The target was the Hpt protein from Methylobacterium.

Target sequence: MADDPTALRDEDARITALPIHDERKYADTLDLVGEATAKRLLGRLIDQLQAAFQGDEDRAVIAREAHALISTSGLLGCDRLSELCRDLEEAAKAGLDLRGRLCTARRTRDLTAAALLALRD

Starting binder: MLEDLLRKVDELKKEVEDGSNREYVLNKIESLEKEVKQIKDPDEKEDQQIIYAVTIILTARSQVEAQNQ

Structure prediction before any mutation:
Amino acid sequence: MADDPTALRDEDARITALPIHDERKYADTLDLVGEATAKRLLGRLIDQLQAAFQGDEDRAVIAREAHALISTSGLLGCDRLSELCRDLEEAAKAGLDLRGRLCTARRTRDLTAAALLALRD
Amino acid sequence: MLEDLLRKVDELKKEVEDGSNREYVLNKIESLEKEVKQIKDPDEKEDQQIIYAVTIILTARSQVEAQNQ
């Protein structure tokens, strides 16, 4: 069976143009909520990323996990992951094929977690 | 306590969408930002409420500044 990775690749050029991490957006959030809160939210997001999209979970679980990531990831500057999660949740609710979207979300999840861990240090 | 903050934030969202007076909206944004900064020792539920509030506040500020009228 041929692997068809095109589901989000070409039609989602808008999303791949979004940063993995936007330092300016993170700085704006940090200024507003203060360092203690920003670091706490960052830690929670990292924990969420390490738990999200594991295995062959069902559609409802995928939708809930994606939903939970949208606002926090966006607020902390992770716009690519945030938008991917928005699309993934919408696709899950619409009954669309999730395989390509989930593959991309997992890859982006890992890149995002790496960026956030480097920021914490 | 955060219930009042969330109510005001929802109100701000509607006021921006409705095209309310720019100076009024900016003053309300600044007031809400100060309220957020004064929140001490939030628990996990309150952290989610803060995330929501800050998202709306920063989005409103960006929209008002981008529409520079």

All structures and binding effects described here came from computation, not from experiment.

## Candidate 1: L58T

With L58T, predicted affinity stayed about level. The binder's L58, in helix 3, had rested against target L32. The smaller, more polar threonine only grazed it, while binder V36 picked up target V33. The leucine's contact appeared to be worth little, or to be easily offset. The starting design remained the incumbent.

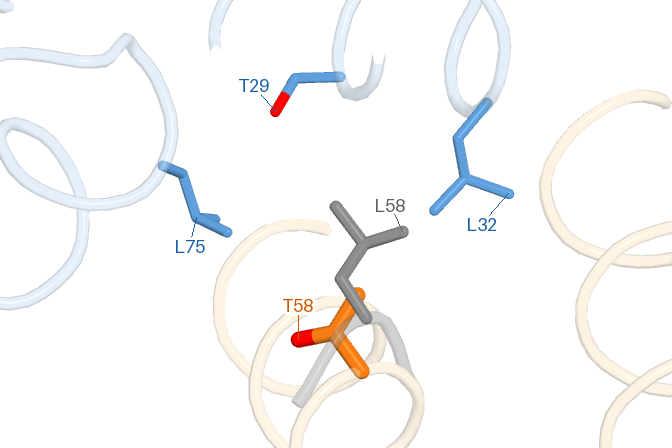
L58T near target T29, L32 and L75, with the old side chain in gray, the new one in orange and target residues in blue. Each close-up shows one of several predicted models, with close polar atoms joined by dashes; only those that persist from model to model count as bonds in the text.

## Candidate 2: E44R, I51L, V54H, I57V

On this prediction, E44R, I51L, V54H and I57V together would weaken binding. No reliable pose emerged. All four lay in helix 3, where I51 had sat against target L41, S71, T72 and L75, and V54 against target L32, V33 and L75. A polar histidine may have suited that mostly hydrophobic patch poorly, but no substitution could be blamed individually.

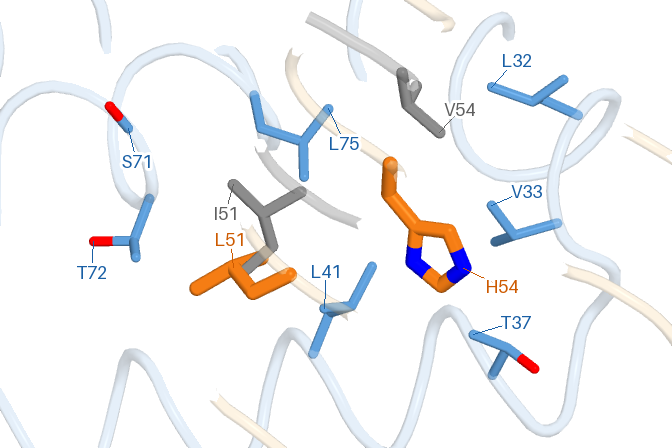
I51L and V54H with target L32, V33, T37, L41, S71, T72 and L75.

## Candidate 3: E33Y

The E33Y mutant looked like a step backward in predicted binding. The glutamate, in helix 2, had leaned on target L32. Although an aromatic ring can pack well on leucine, this binder could not be placed with confidence, so there were no new contacts to explain the loss.

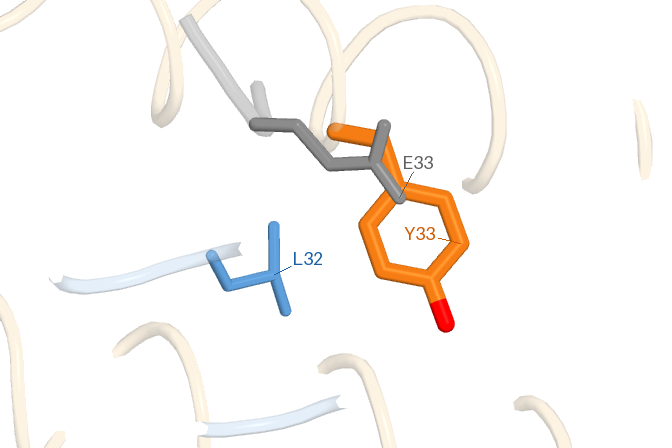
E33Y beside target L32.

## Candidate 4: V36N, E44W, V54R, L58V

The change was V36N, E44W, V54R and L58V, and the modelled hold on the target became far looser. No dependable pose was found. Binder V36, V54 and L58 had all touched target L32, so putting an amide and a bulky charged group among them plausibly spoiled a hydrophobic cluster. The incumbent stayed.

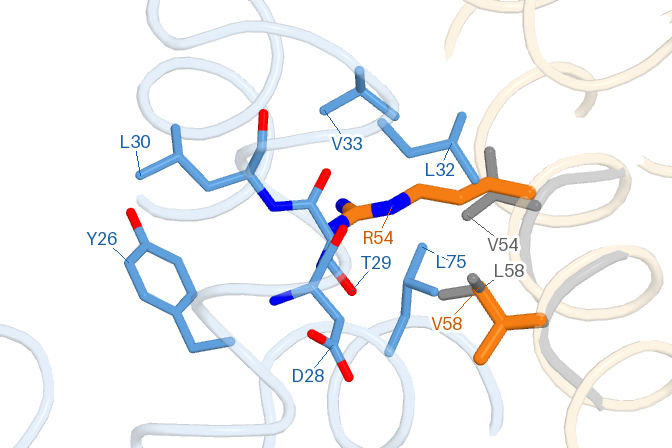
V54R and L58V laid onto the earlier design's pose, near target residues including L32, V33 and L75.

## Candidate 5: E44P

As a result of E44P, predicted affinity increased. The glutamate, early in helix 3, had only brushed target R44, whereas proline lay against target R40. Binder P42 gave up its own contact with R40, and binder K37 settled against target D31. Proline often fits the first turn of a helix, and it may have steadied this end while offering its ring to the arginine. This candidate became the incumbent.

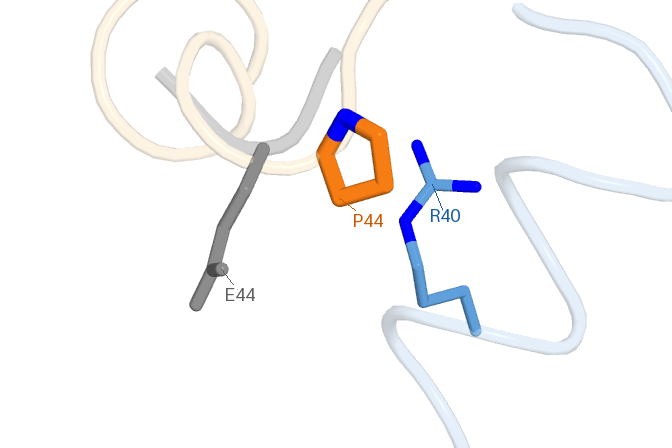
E44P beside target R40, with the old binder laid onto the new pose.

## Candidate 6: T59S

On this prediction, T59S would make little difference to binding. Neither side chain at this helix 3 position kept up a contact with the target, so losing a methyl group had little to disturb. The substitution was not carried forward.

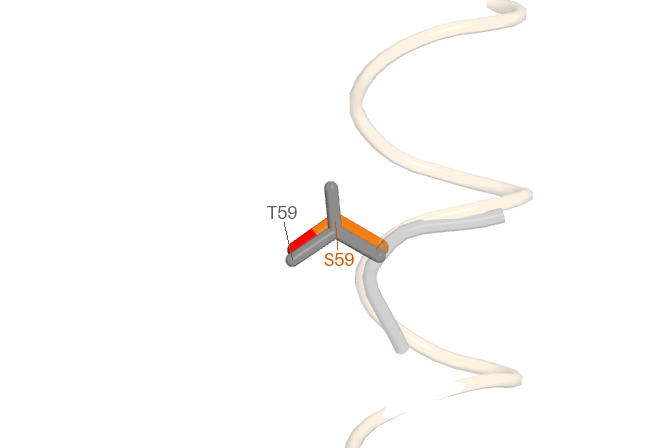
T59S, with no target residue near enough to draw.

## Candidate 7: K37M

The K37M mutant looked like a setback for computed affinity. In helix 2, K37 had formed a salt bridge with target D31 and lain against both D31 and L32. Methionine kept only the L32 contact. It offered a similar nonpolar stem without the charge, which suggested that lysine's pairing with D31 was useful.

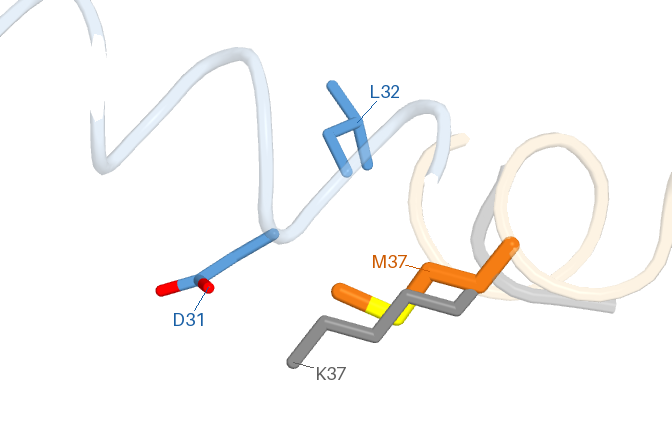
K37M with target D31 and L32.

## Candidate 8: D47S, I51A, T55Q, L58P

Combining D47S, I51A, T55Q and L58P, all in helix 3, greatly loosened the predicted hold. Binder D47 had formed salt bridges with target R40 and R44, and serine lost them. Alanine at 51 merely skimmed target L75, and neither Q55 nor P58 held a steady contact. The pose shifted, and new hydrogen bonds to target D31 and T37 did not compensate. Lost packing, lost charge and a proline well inside the helix could all have contributed.

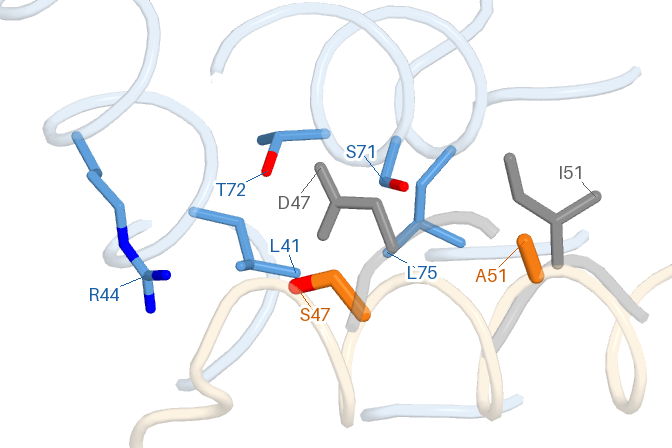
D47S and I51A with target L41, R44, S71, T72 and L75, the old binder laid onto the new pose.

## Candidate 9: D47L

After D47L, predicted affinity was roughly unchanged. Leucine gave up the salt bridges to target R40 and R44 but still touched target L41, and binder Q48 gained a hydrogen bond to R44. Binder P44 lost target R40, and I51 lost target T72. The salt bridges thus seemed replaceable, perhaps because exposed charge pairs gain little over contact with water. The incumbent kept D47.

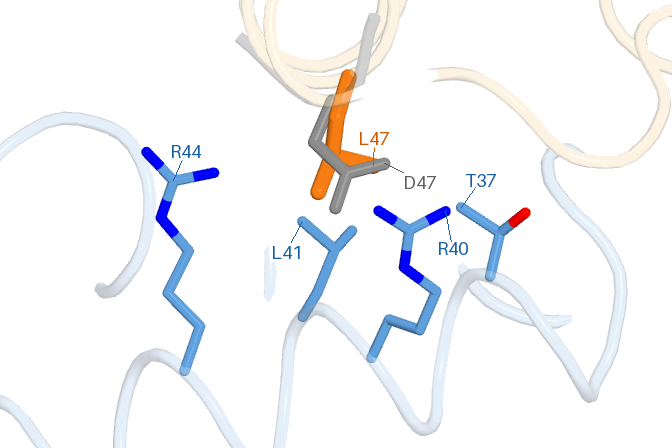
D47L among target T37, R40, L41 and R44.

## Candidate 10: E33R

On this prediction, E33R would make binding weaker. Arginine preserved the contact with target L32 and added a hydrogen bond to the backbone of target D31. However, binder K37 lost its salt bridge to D31, and binder V36 moved from target L32 to V33. The arginine may have displaced its helix 2 neighbours at a cost its new bond did not repay.

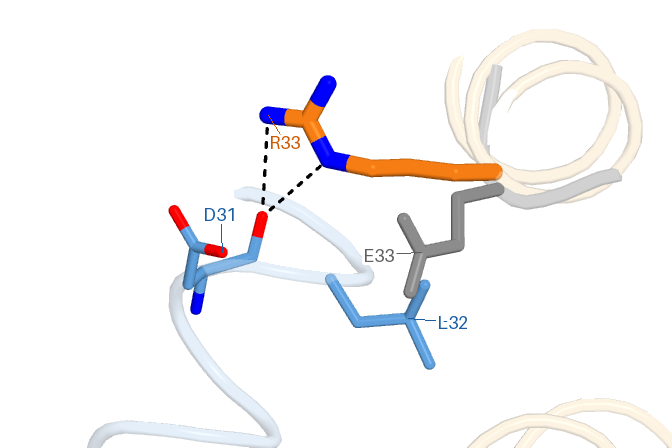
E33R with target D31 and L32, the old binder laid onto the new pose.

## Candidate 11: V54I

The V54I mutant looked like a large step backward in predicted binding. In the incumbent, V54 rested on target L75, and isoleucine reached target L32 and V33 as well. Yet binder I51 lost L75, and binder K37 no longer nestled against target D31. The site probably had little spare room, so that even an extra methylene pushed other contacts apart.

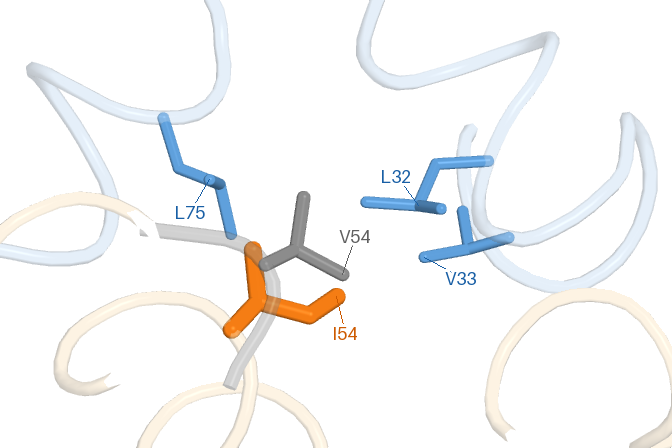
V54I with target L32, V33 and L75.

## Candidate 12: Q38G

The change was Q38G, and the modelled hold was neither clearly tighter nor looser. This helix 2 position had no lasting contact with the target before or after. Glycine can destabilise a helix, but no penalty showed here. The incumbent stood.

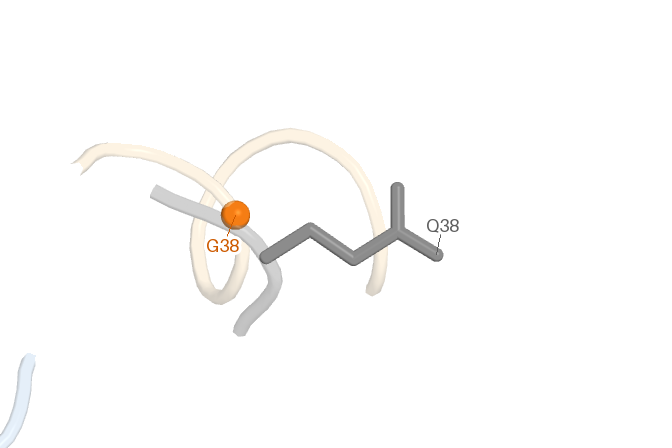
Q38G, with no target residue within drawing range.

## Candidate 13: L58F

As a result of L58F, predicted affinity rose. Leucine had reached only target L32, while phenylalanine spread across target D28, T29, L32 and L75. Since threonine had cost little here, the likely reading was that neither smaller residue filled the available surface and the broad ring did. This candidate became the incumbent, carrying P44 and F58.

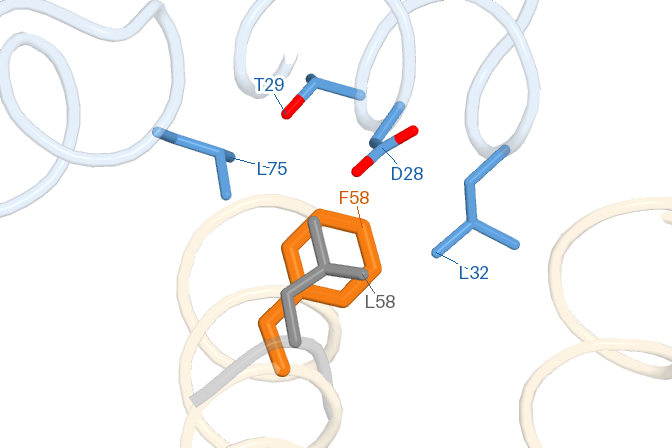
L58F against target D28, T29, L32 and L75.

## Candidate 14: P42S, I50V, V54F, F58Y

On this prediction, P42S, I50V, V54F and F58Y would make binding much weaker. The model gave no trustworthy pose. Binder P42, in the loop before helix 3, and I50 had been marginal contacts, whereas V54 and F58 both lay on target L32 and L75. Crowding at 54 would agree with the V54I result, though this candidate did not isolate it.

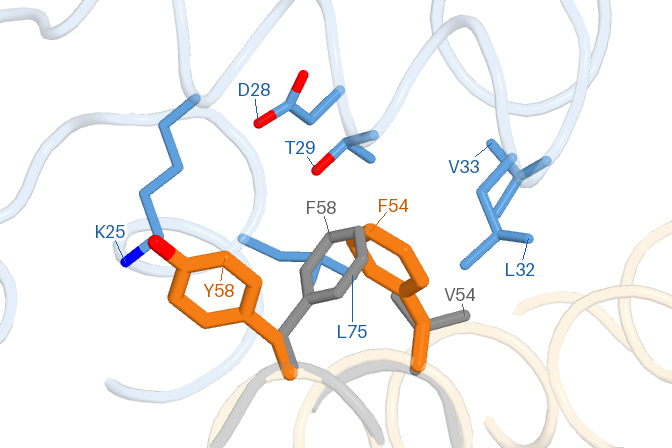
F58Y and V54F laid onto the earlier design's pose, near target K25, D28, T29, L32, V33 and L75.

## Candidate 15: E33R, K37L, I51V, F58Y

The mutant with E33R, K37L, I51V and F58Y looked far poorer in computed affinity. Binder R33 again bonded to the backbone of target D31, while leucine at 37 lost the D31 salt bridge and lay on target V33. Binder V51 lost target L75, and Y58 exchanged target T29 and L75 for K25. Both the missing charge pair and the retreat from L75 may have mattered, but their effects could not be separated.

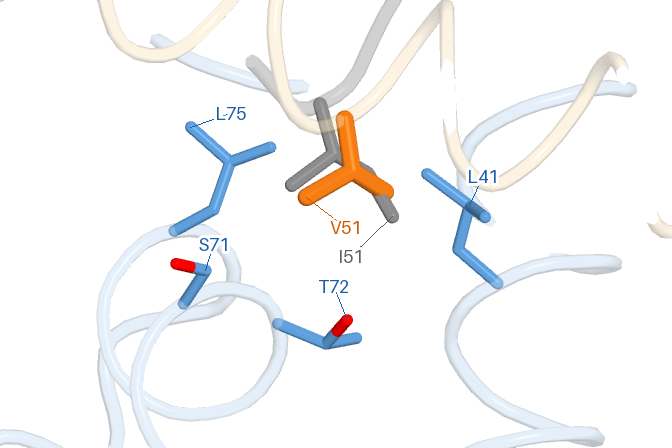
I51V with target L41, S71, T72 and L75.

## Candidate 16: E33R, V36L, P42F, D47N

Together, E33R, V36L, P42F and D47N left the predicted hold about the same. Binder R33 took over the salt bridge to target D31 from K37, and L36 covered target L32 and V33. Where P42 had made only glancing contact, phenylalanine lay across target T37, R40, L41 and R44. Binder N47 traded the aspartate's salt bridges for a hydrogen bond to target R44, while binder D41 paired with target R40. Gains and losses apparently cancelled, and the incumbent stayed.

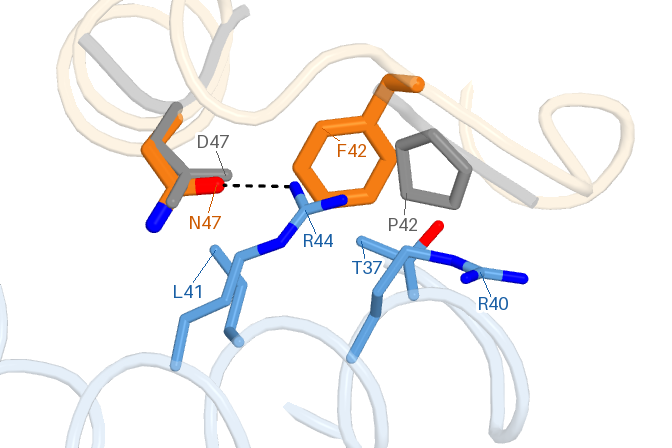
P42F and D47N with target T37, R40, L41 and R44, the old binder laid onto the new pose.

## Candidate 17: E15D, K37R, E46D, I51V

As a result of E15D, K37R, E46D and I51V, predicted affinity increased. Positions 15 (helix 1) and 46 (helix 3) stayed out of steady contact. Arginine at 37 retained the salt bridge to target D31 and the contact with L32. Valine at 51 let go of target T72 but kept L41, S71 and L75, and the backbone of binder P42 gained a hydrogen bond to target R40. These small shifts did not reveal the source of the gain. All four substitutions entered the new incumbent.

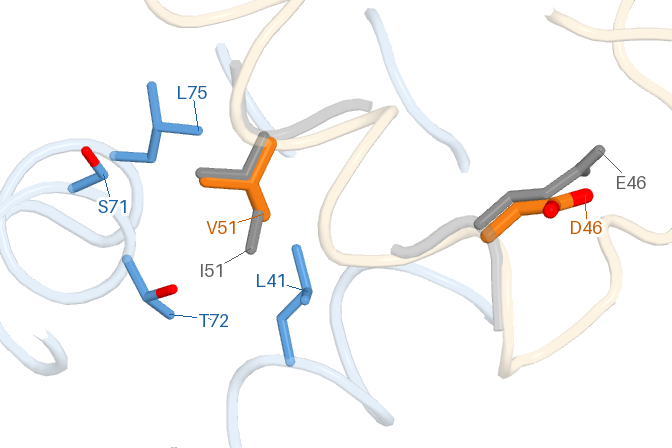
I51V and E46D, with target L41, S71, T72 and L75.

## Candidate 18: E33A, R37Q, P44I, V51L

On this prediction, E33A, R37Q, P44I and V51L would weaken binding sharply. No convincing pose remained. Glutamine could not supply a positive charge for target D31, and the proline that had met target R40 was gone. Both losses fitted earlier results, but the changes at 33 and 51 might also have been responsible.

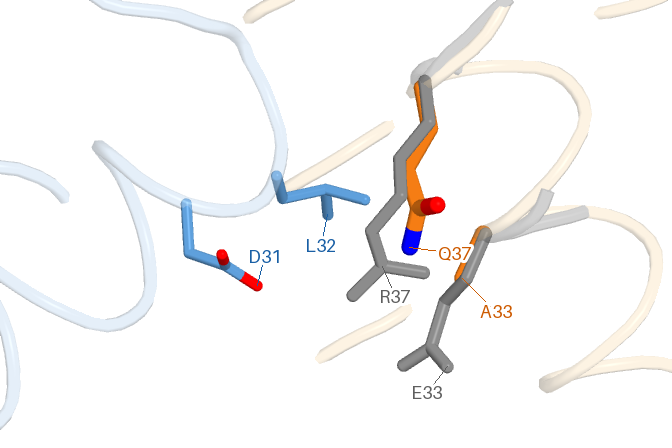
R37Q and E33A laid onto the earlier design's pose, beside target D31 and L32.

## Candidate 19: K34E, P44E, V51I, S62E

The mutant with K34E, P44E, V51I and S62E looked like a wash in predicted binding. Binder E34 stayed off the target, and E62 only brushed target K25. Glutamate at 44 replaced proline's contact on target R40 with a backbone hydrogen bond to target R44. Binder I51 regained target T72, and D47 settled against target R40. Proline at 44 and valine at 51 therefore seemed dispensable in this combination. The incumbent was retained.

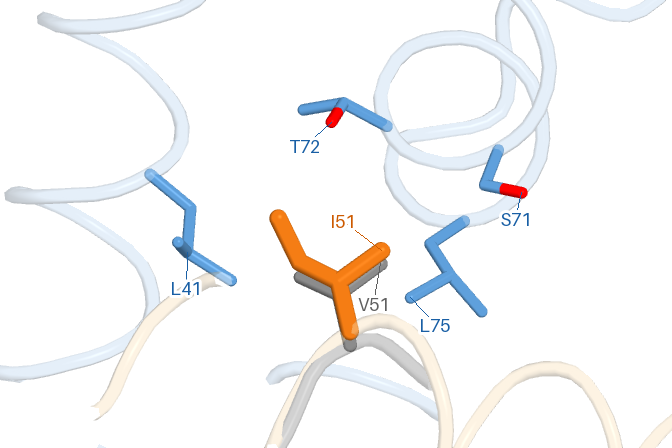
V51I with target L41, S71, T72 and L75.

## The final design

The best design was candidate 17, which differed from the start by E15D, K37R, E44P, E46D, I51V and L58F. It was predicted to bind far better than the starting binder, with a confidently modelled interface.

Final binder: MLEDLLRKVDELKKDVEDGSNREYVLNKIESLEKEVRQIKDPDPKDDQQIVYAVTIIFTARSQVEAQNQ

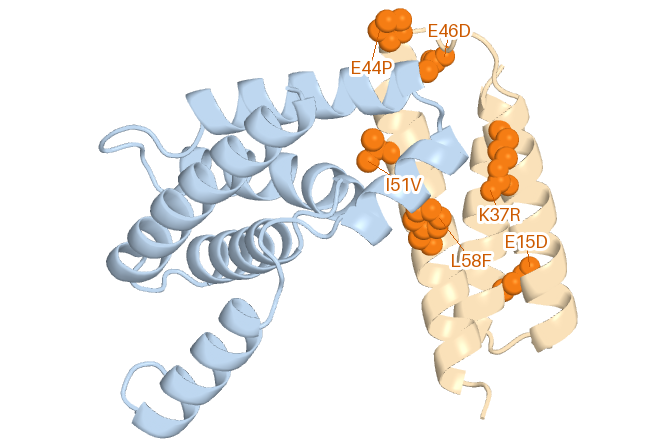
The whole final complex, with the target in pale blue, the binder in pale orange and side chains that differ from the start as orange spheres.

## What the target wanted

The predictions favored close hydrophobic coverage of target L32, L41 and L75 by binder helix 3. That meant phenylalanine at 58, valine at 54, and valine or isoleucine at 51. Position 54 was unforgiving, as every candidate with a larger residue there did much worse or plainly worse, including isoleucine alone. Tyrosine at 58 and leucine at 51 appeared only in losing combinations, so their own effects remained uncertain.

On helix 2, the predictions favored lysine or arginine at 37 to pair with target D31, and E33 and V36 against target L32. Neutral residues at 37 were best avoided, as were tyrosine or arginine as lone substitutions at 33.

Near target R40 and R44, the predictions allowed more freedom. Proline at binder 44 helped on its own, though a later combination did about as well without it. Binder D47 paired with both arginines, but leucine served about equally. Throughout, extra contacts were a poor guide to predicted affinity when they came at the expense of a neighbour's.